Side-chain preferences of a minibinder against a bacterial periplasmic protein

A tryptophan sits on one helix of the target, a bacterial periplasmic or secreted protein, with an aspartate, a tyrosine and arginines on the neighbouring turns. This mixed aromatic and charged surface, together with a proline-containing loop and further helical segments, faces two helices of a 74-residue minibinder. All structures and binding outcomes described here are computational predictions, scored by a model rather than measured.

The target sequence is: MHTQPKNPVSEALKGAVAGAAGVWAMDRVGWYMYRREDASTIQRELAARPGGLDPAHNIANRLAGALGTELNPRQPNPWGVAAHFALGVLPGALYGVLRHRVKELPKAQGFVYGAGLFVLNDEIVNAALKLSGPPQAYPWQAHVRGLVSHIVLGMVTDAVLRVMDRELHPVPVEQVSRST

The starting binder is: MKFNEIYEIAEKRFEELLEELDKEYGLSKLQKFFLRFAFEQLAGEELYQKYANGEKMDKEEIIKFIEKFIKKLV

The two are predicted to dock like this:
């Protein structure tokens, strides 16, 4: 018997909300580190980026090109903003569902999720799809920032999901509190 | 001027203008969240590109840049 049905849609929505908070937290740490890098590090990172843009903007530019829309491929644009937000929200939705099925995924309070997402997406998939330059072209500071920021993403996403689990679950019918 | 200082000037001006927009239009918390997110990912990234490319910007140029950015959003 199922004591509490786990609706995948509900868990995905909770994960999406948590992922939005996660990308916000990630960007706080990421921009803190990014703003304090020296000029030569910044220049090297920009030179490594396809079009001088992060992977989210490169995704947006490819989709715009496929739709025949003219975007400046070297300038940030609102579609890139939407893509950047989605890169926290969509994995967060998936995490909300999969955290119940894959025991290793939520381990260490979202640390494994965040670090795994960084390695899989940022170091492998983005480079393979040429959404980022090859990893060796980037300064080591970019790799550290990426890893730290994604660990923050994973841990904040997980923490918010745990808060939502407490706040959104109905109180059991049985009264458990008594005066003592 | 370091990039952090450029960003601080830009962020301060953006927050001032965001407050004016809120007073004029009555922005929700969610709208302000997305506008701050857009500031970072659009204006912040453009300033990063300018800085990396060696463009010099004094305080007045940074302020004008942000004022133009906000007008494009509205």
């Amino acid at each position: 018997m199922h004591t509490q049905p786990k609706n995948p849609v509900s868990e995905a929505l909770k994960g999406a909300v948590a992922g939005a908070a996660g990308v916000w937290a990630m960007d706080r740490v990421g921009w803190y580190m990014y703003r304090r890098e020296d000029a030569s590090t910044i220049q090297r990172e920009l030179a490594a980026r396809p079009g001088g843009l992060d992977p989210a903007h490169n995704i947006a530019n490819r989709l715009a090109g496929a739709l025949g829309t003219e975007l400046n491929p070297r300038q940030p644009n609102p579609w890139g903003v939407a893509a950047h937000f989605a890169l926290g929200v969509l994995p967060g939705a998936l995490y909300g569902v999969l955290r119940h099925r894959v025991k290793e995924l939520p381990k260490a309070q979202g640390f494994v999720y965040g670090a795994g997402l960084f390695v899989l997406n940022d170091e492998i998939v983005n480079a393979a799809l040429k959404l980022s330059g090859p990893p060796q072209a980037y300064p080591w500071q970019a790799h550290v920032r990426g890893l730290v920021s994604h660990i923050v993403l994973g841990m904040v996403t997980d923490a918010v999901l745990r808060v939502m689990d407490r706040e959104l679950h109905p109180v059991p019918v049985e009264q458990v509190s008594r005066s003592t | 001027m370091k990039f952090n200082e450029i960003y601080e000037i830009a962020e301060k001006r953006f927050e001032e203008l965001l407050e004016e927009l809120d007073k004029e239009y009555g922005l929700s918390k969610l709208q302000k969240f997305f506008l701050r997110f857009a500031f970072e990912q659009l204006a912040g990234e453009e300033l990063y590109q300018k800085y990396a490319n060696g463009e010099k910007m004094d305080k007045e140029e940074i302020i004008k840049f942000i004022e133009k950015f906000i007008k494009k959003l509205v």

The first candidate carries Y48S in the binder's second helix, where Tyr48 lies against the target's Tyr34, Ile42 and Leu46 and hydrogen-bonds to the backbone of that isoleucine. It ranks higher and becomes the best design so far. Ser48 hydrogen-bonds to the target's Tyr34, which the binder's Phe3 now also reaches. A smaller side chain may let both helices settle around this tyrosine.

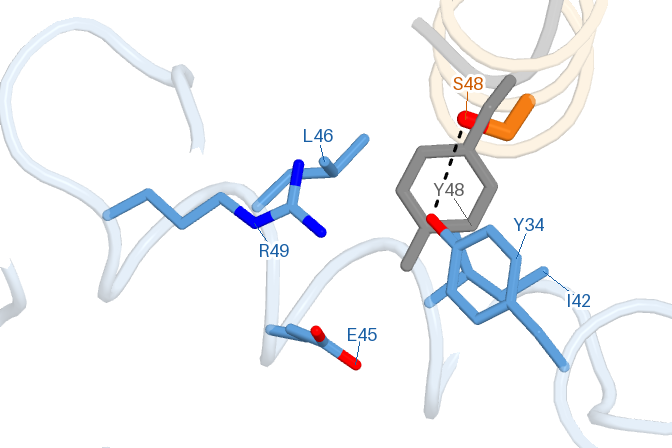
Y48S, with the old side chain in gray, the new one in orange, and target residues including Tyr34, Ile42 and Leu46 in blue. The close-ups each come from a single predicted structure, whose polar contacts are dashed; the text follows the consensus of the predictions, so the two can differ.

In the first helix, N4D replaces an asparagine that touches the target's Arg35 and hydrogen-bonds to it through both backbone and side chain. The prediction is about level, and Asn4 stays. Asp4 forms salt bridges with the target's Arg35 and Arg36, but the binder's Glu8 loses its bridge to Arg35, so gain and loss may cancel.

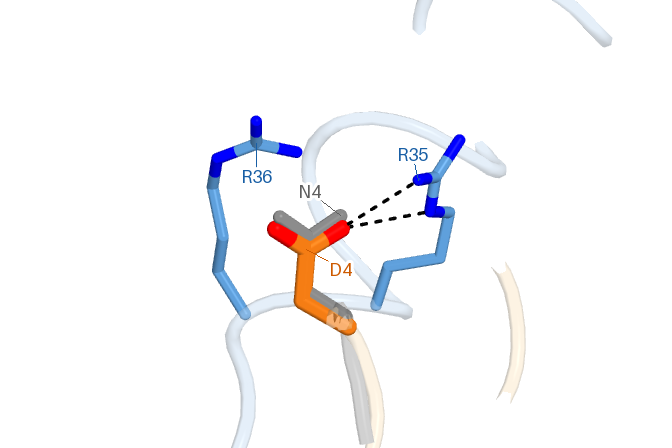
N4D beside the target's Arg35 and Arg36.

F3S and Y51F are tried together. Phe3 rests against the target's Trp31, Tyr34, Arg35 and Ile42, and Tyr51 against its Ala39 and Ile42. The candidate comes out far behind in the prediction. Phe51 keeps the tyrosine's contacts, whereas Ser3 only grazes the target, and several neighbouring polar interactions disappear. Removal of the ring at position 3 is the likelier cause, although the pair cannot establish this.

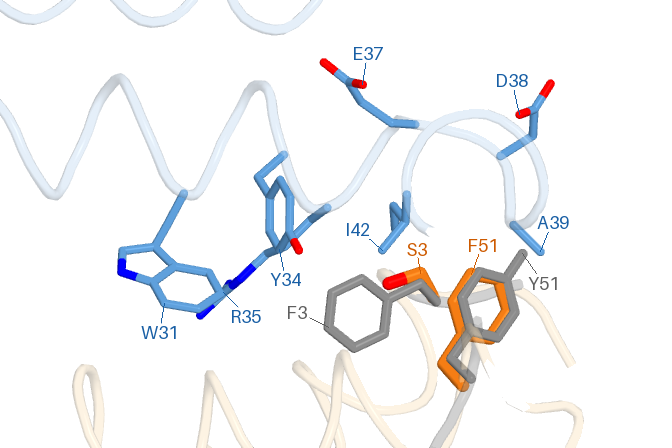
F3S and Y51F near the target's Trp31, Tyr34, Arg35, Ala39 and Ile42.

The next candidate combines E11K and Q41K. Glu11 scarcely reaches the target's Arg35, while Gln41 hydrogen-bonds to its Asp27 and touches Val81 and His84. The pair ranks lower. Lys11 makes no lasting contact, and Lys41 keeps the packing but loses the hydrogen bond. An opposite charge near Asp27 may be no substitute for a well-placed amide.

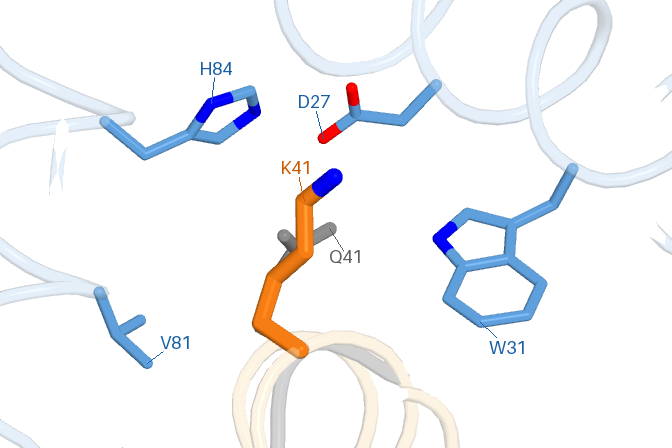
Q41K with the target's Asp27, Trp31, Val81 and His84.

F33Y alters a ring that touches the target's Trp24, and the accompanying S48F replaces the serine bonded to its Tyr34. Together they are computed to be strongly unfavorable. Tyr33 has no stable contact. Phe48 reaches the target's Tyr34, Ile42, Leu46 and Arg49, but the hydrogen bond is gone and the binder's Phe3 leaves Tyr34. Restoring bulk plausibly undoes the benefit of serine, though either change could contribute.

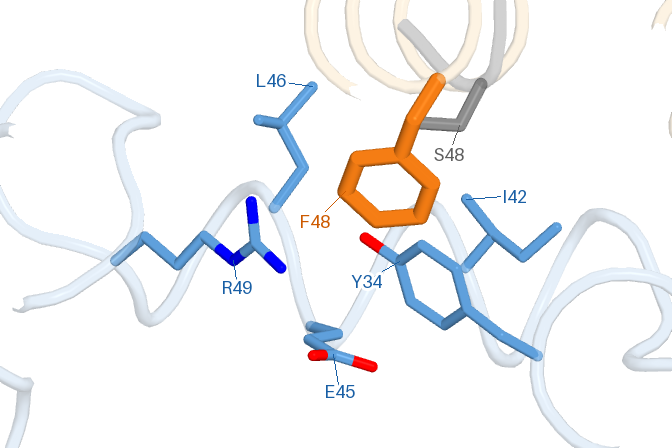
S48F among the target's Tyr34, Ile42, Leu46 and Arg49.

Y7H and L42I alter one residue on each helix. Tyr7 contacts the target's Trp31 and Arg35, and Leu42 its Pro76, Asn77 and Val81. This candidate is superior by the score, and both changes are carried forward. His7 retains only Arg35, and the binder's Ile42 only Pro76. Elsewhere, the binder's Glu46 gains the target's Pro76, and its Tyr51 gains the target's Asp38 and a hydrogen bond to the Ala39 backbone, while some contacts with Trp31 and Arg35 lapse. The binder may sit differently, but the contacts do not clearly explain the improvement.

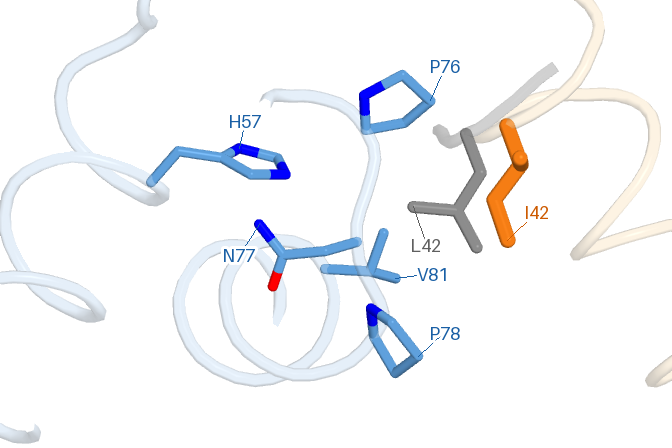
L42I beside the target's Pro76, Asn77, Pro78 and Val81.

On this background come F3L and Q41H. Phe3 now touches the target's Tyr34, Arg35 and Ile42, while Gln41 bonds to its Asp27 and meets Val81. The result ranks lower. His41 preserves both interactions and adds the target's Trp31 and His84, but Leu3 holds only Arg35, and the binder's Tyr51 loses its recent gains. Leucine may be too small to span the surface that phenylalanine covers, although the histidine may share responsibility.

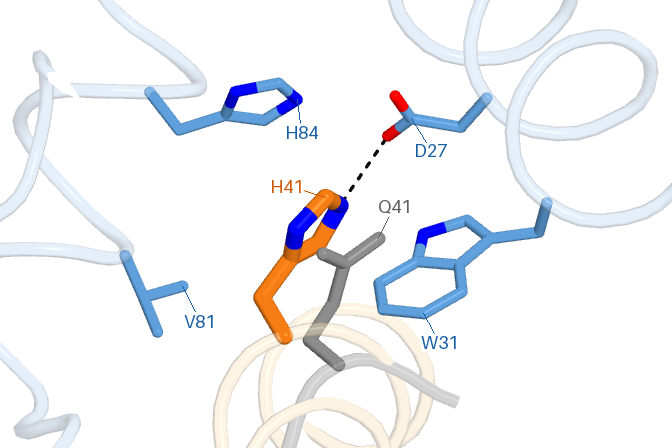
Q41H with the target's Asp27, Trp31, Val81 and His84.

H7K and F33L replace rings that lean on the target's Arg35 and Trp24, respectively. The candidate is far inferior by the score. The model cannot place this binder reliably, so there are no contacts to interpret. Repulsion between lysine and Arg35, or poorer coverage of Trp24, remains conjecture.

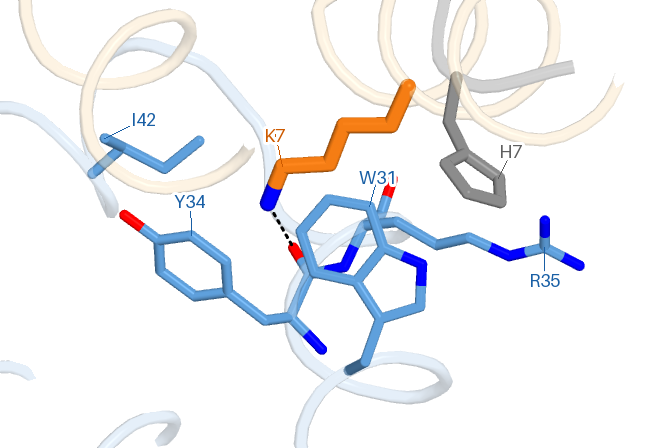
H7K near the target's Trp31, Tyr34, Arg35 and Ile42.

F3Q alone exchanges the ring lying across the target's Tyr34, Arg35 and Ile42 for an amide. It comes out behind in the prediction. Gln3 hydrogen-bonds to the target backbone at Tyr34, Arg35 and Glu37, yet packs only against Arg35. The new bonds probably fail to repay the lost nonpolar contact and the cost of stripping water from the amide.

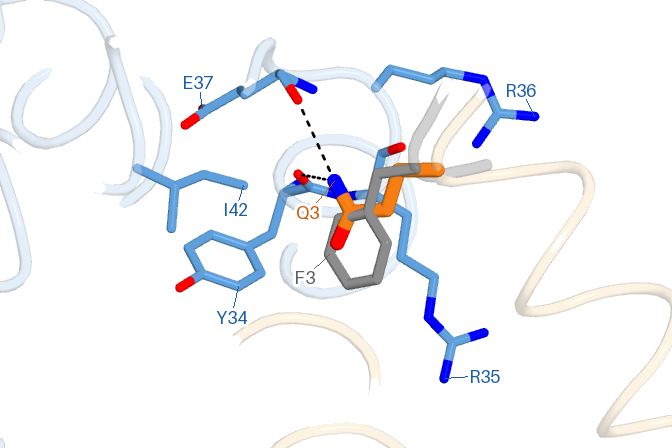
F3Q with the target's Tyr34, Arg35, Glu37 and Ile42.

G44V and S48W enlarge two residues a helical turn apart, a glycine that brushes the target's Trp31 and the serine against its Tyr34. They rank far lower, and no trustworthy arrangement of the complex emerges. Crowding against the two target rings is a reasonable guess, but there are no contacts to confirm it.

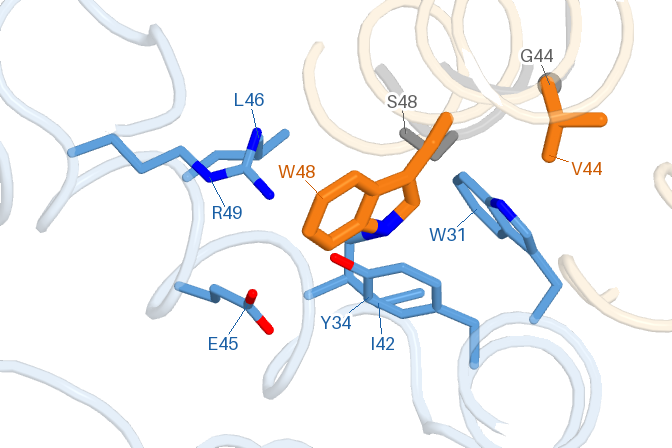
G44V and S48W near the target's Trp31, Tyr34, Ile42 and Leu46.

Another candidate pairs N4L with F37Y. Asn4 touches the target's Arg35 and shares a backbone hydrogen bond with it, and Phe37 lies on the target's Val81 and Phe85. The pair is computed to be favorable and joins the best design so far. Leu4 keeps the asparagine's interactions and adds the target's Arg36. Tyr37 retains the ring's packing while touching and hydrogen-bonding to the target's Asp27, and the binder's Glu40 gains a salt bridge with Arg35. Tyrosine seems suited to a nonpolar patch edged by a carboxylate, though the credit cannot be divided between the changes.

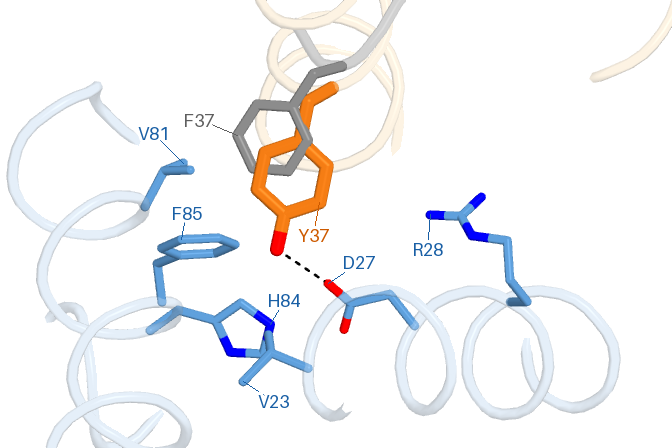
F37Y among the target's Asp27, Val81, His84 and Phe85.

E40F replaces a glutamate that bridges the target's Arg28 and Arg35 and rests on Trp31, close to the like charge of Asp27. The change falls far behind in the prediction. Phe40 still touches Trp31, but both salt bridges vanish. Pairing with the arginines appears to be worth much more than relief from the nearby aspartate.

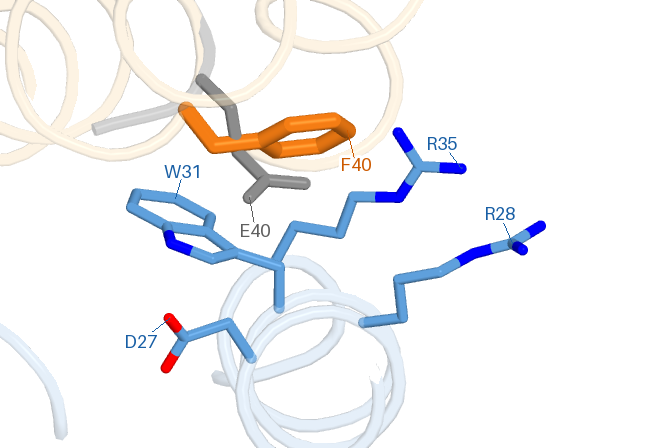
E40F with the target's Asp27, Arg28, Trp31 and Arg35.

E40R reverses the charge of the same bridging glutamate, while F3I replaces the ring on the target's Tyr34, Arg35 and Ile42. This candidate ranks much lower. Arg40 keeps contact with Trp31 but lies near the target's positive Arg28 and Arg35, and Ile3 misses Tyr34. Repulsion in place of attraction would agree with the E40F result, although the isoleucine may add to the penalty.

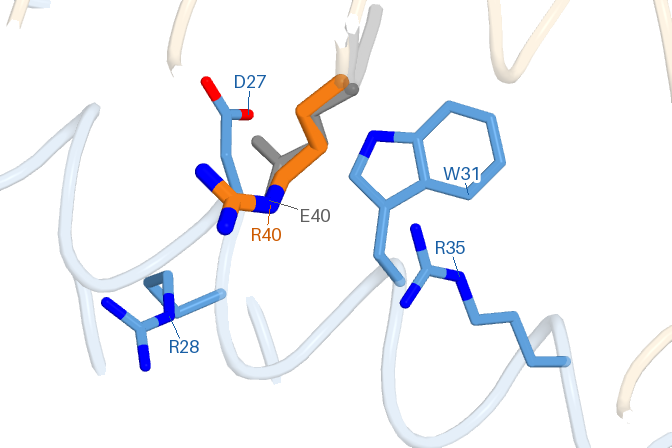
E40R beside the target's Asp27, Arg28, Trp31 and Arg35.

G44F places a ring where glycine only skims the target's Trp31. It is computed to be highly unfavorable. Phe44 does pack against Trp31, but the binder's Glu40 loses its bridge to Arg35, and its Leu4 and Tyr51 part from the target's Arg36 and Asp38, respectively. The added bulk probably acts as a wedge where glycine allows a close approach.

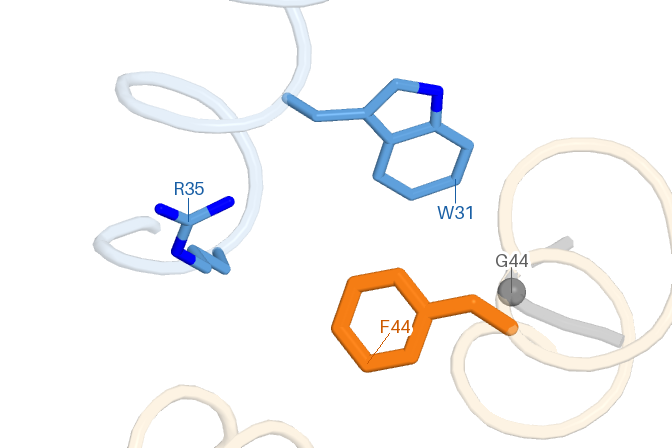
G44F next to the target's Trp31 and Arg35.

E45M and S48N alter the binder's Glu45, which forms a salt bridge with the target's Arg49 and touches Pro76, and its Ser48, which bonds to the target's Tyr34. By the score, the pair is greatly inferior. Met45 contacts the target's His57 and Pro76, and Asn48 its Trp31 and Tyr34, but neither polar interaction survives, and the binder's Glu40 again loses Arg35. The extra packing apparently cannot replace them, though the share of each change is unknown.

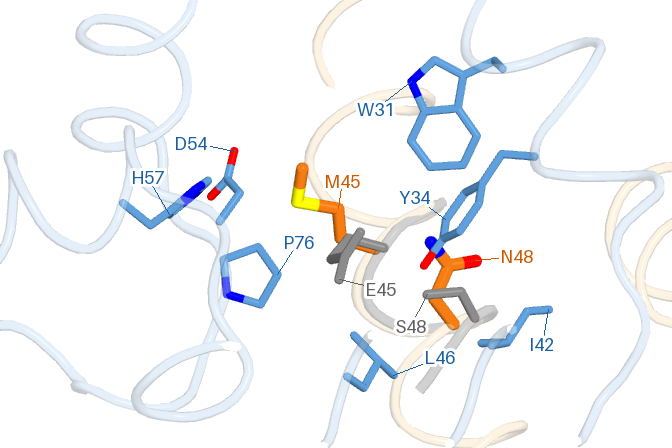
E45M and S48N among the target's Trp31, Tyr34, His57 and Pro76.

The best design overall carries N4L, Y7H, F37Y, L42I and Y48S. It ranks far higher than the starting binder, and its interface is predicted with confidence.

Its sequence is: MKFLEIHEIAEKRFEELLEELDKEYGLSKLQKFFLRYAFEQIAGEELSQKYANGEKMDKEEIIKFIEKFIKKLV

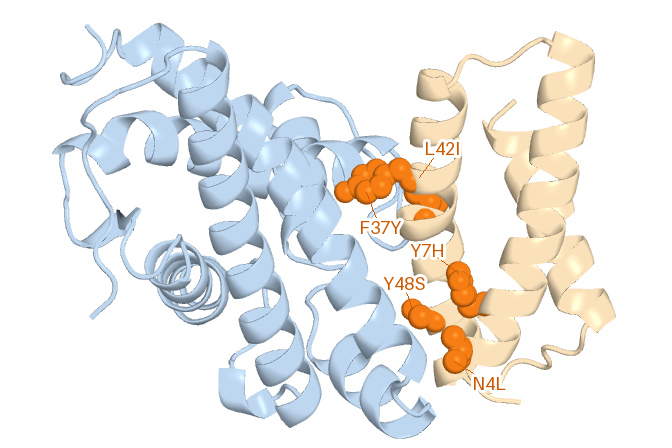
The whole final complex, with the target in pale blue, the binder in pale orange, and side chains that differ from the start as orange spheres.

The predictions favor a binder that leaves room for the target's aromatic rings and complements the charges around them. In the second helix, this means glycine at position 44 opposite the target's Trp31, a small hydrogen-bonding serine at 48 against its Tyr34, and glutamate at 40 between its Arg28 and Arg35. In the first helix, it means phenylalanine at 3, spanning the target's Tyr34, Arg35 and Ile42. Each of these preferences is supported by a change made alone.

On the weaker evidence of paired changes, the predictions also favor the binder's Tyr37 and Gln41 as hydrogen-bond donors to the target's Asp27, its Glu45 as a partner for Arg49, and its Phe33 against Trp24. The binder's Ile42 is accommodated along the target's Pro76 loop, as are its Leu4 and His7 beside Arg35. The changes to avoid, by these predictions, are bulk at binder positions 44 and 48, loss of the negative charge at 40, and loss of the ring at 3, even when the replacement makes new contacts of its own.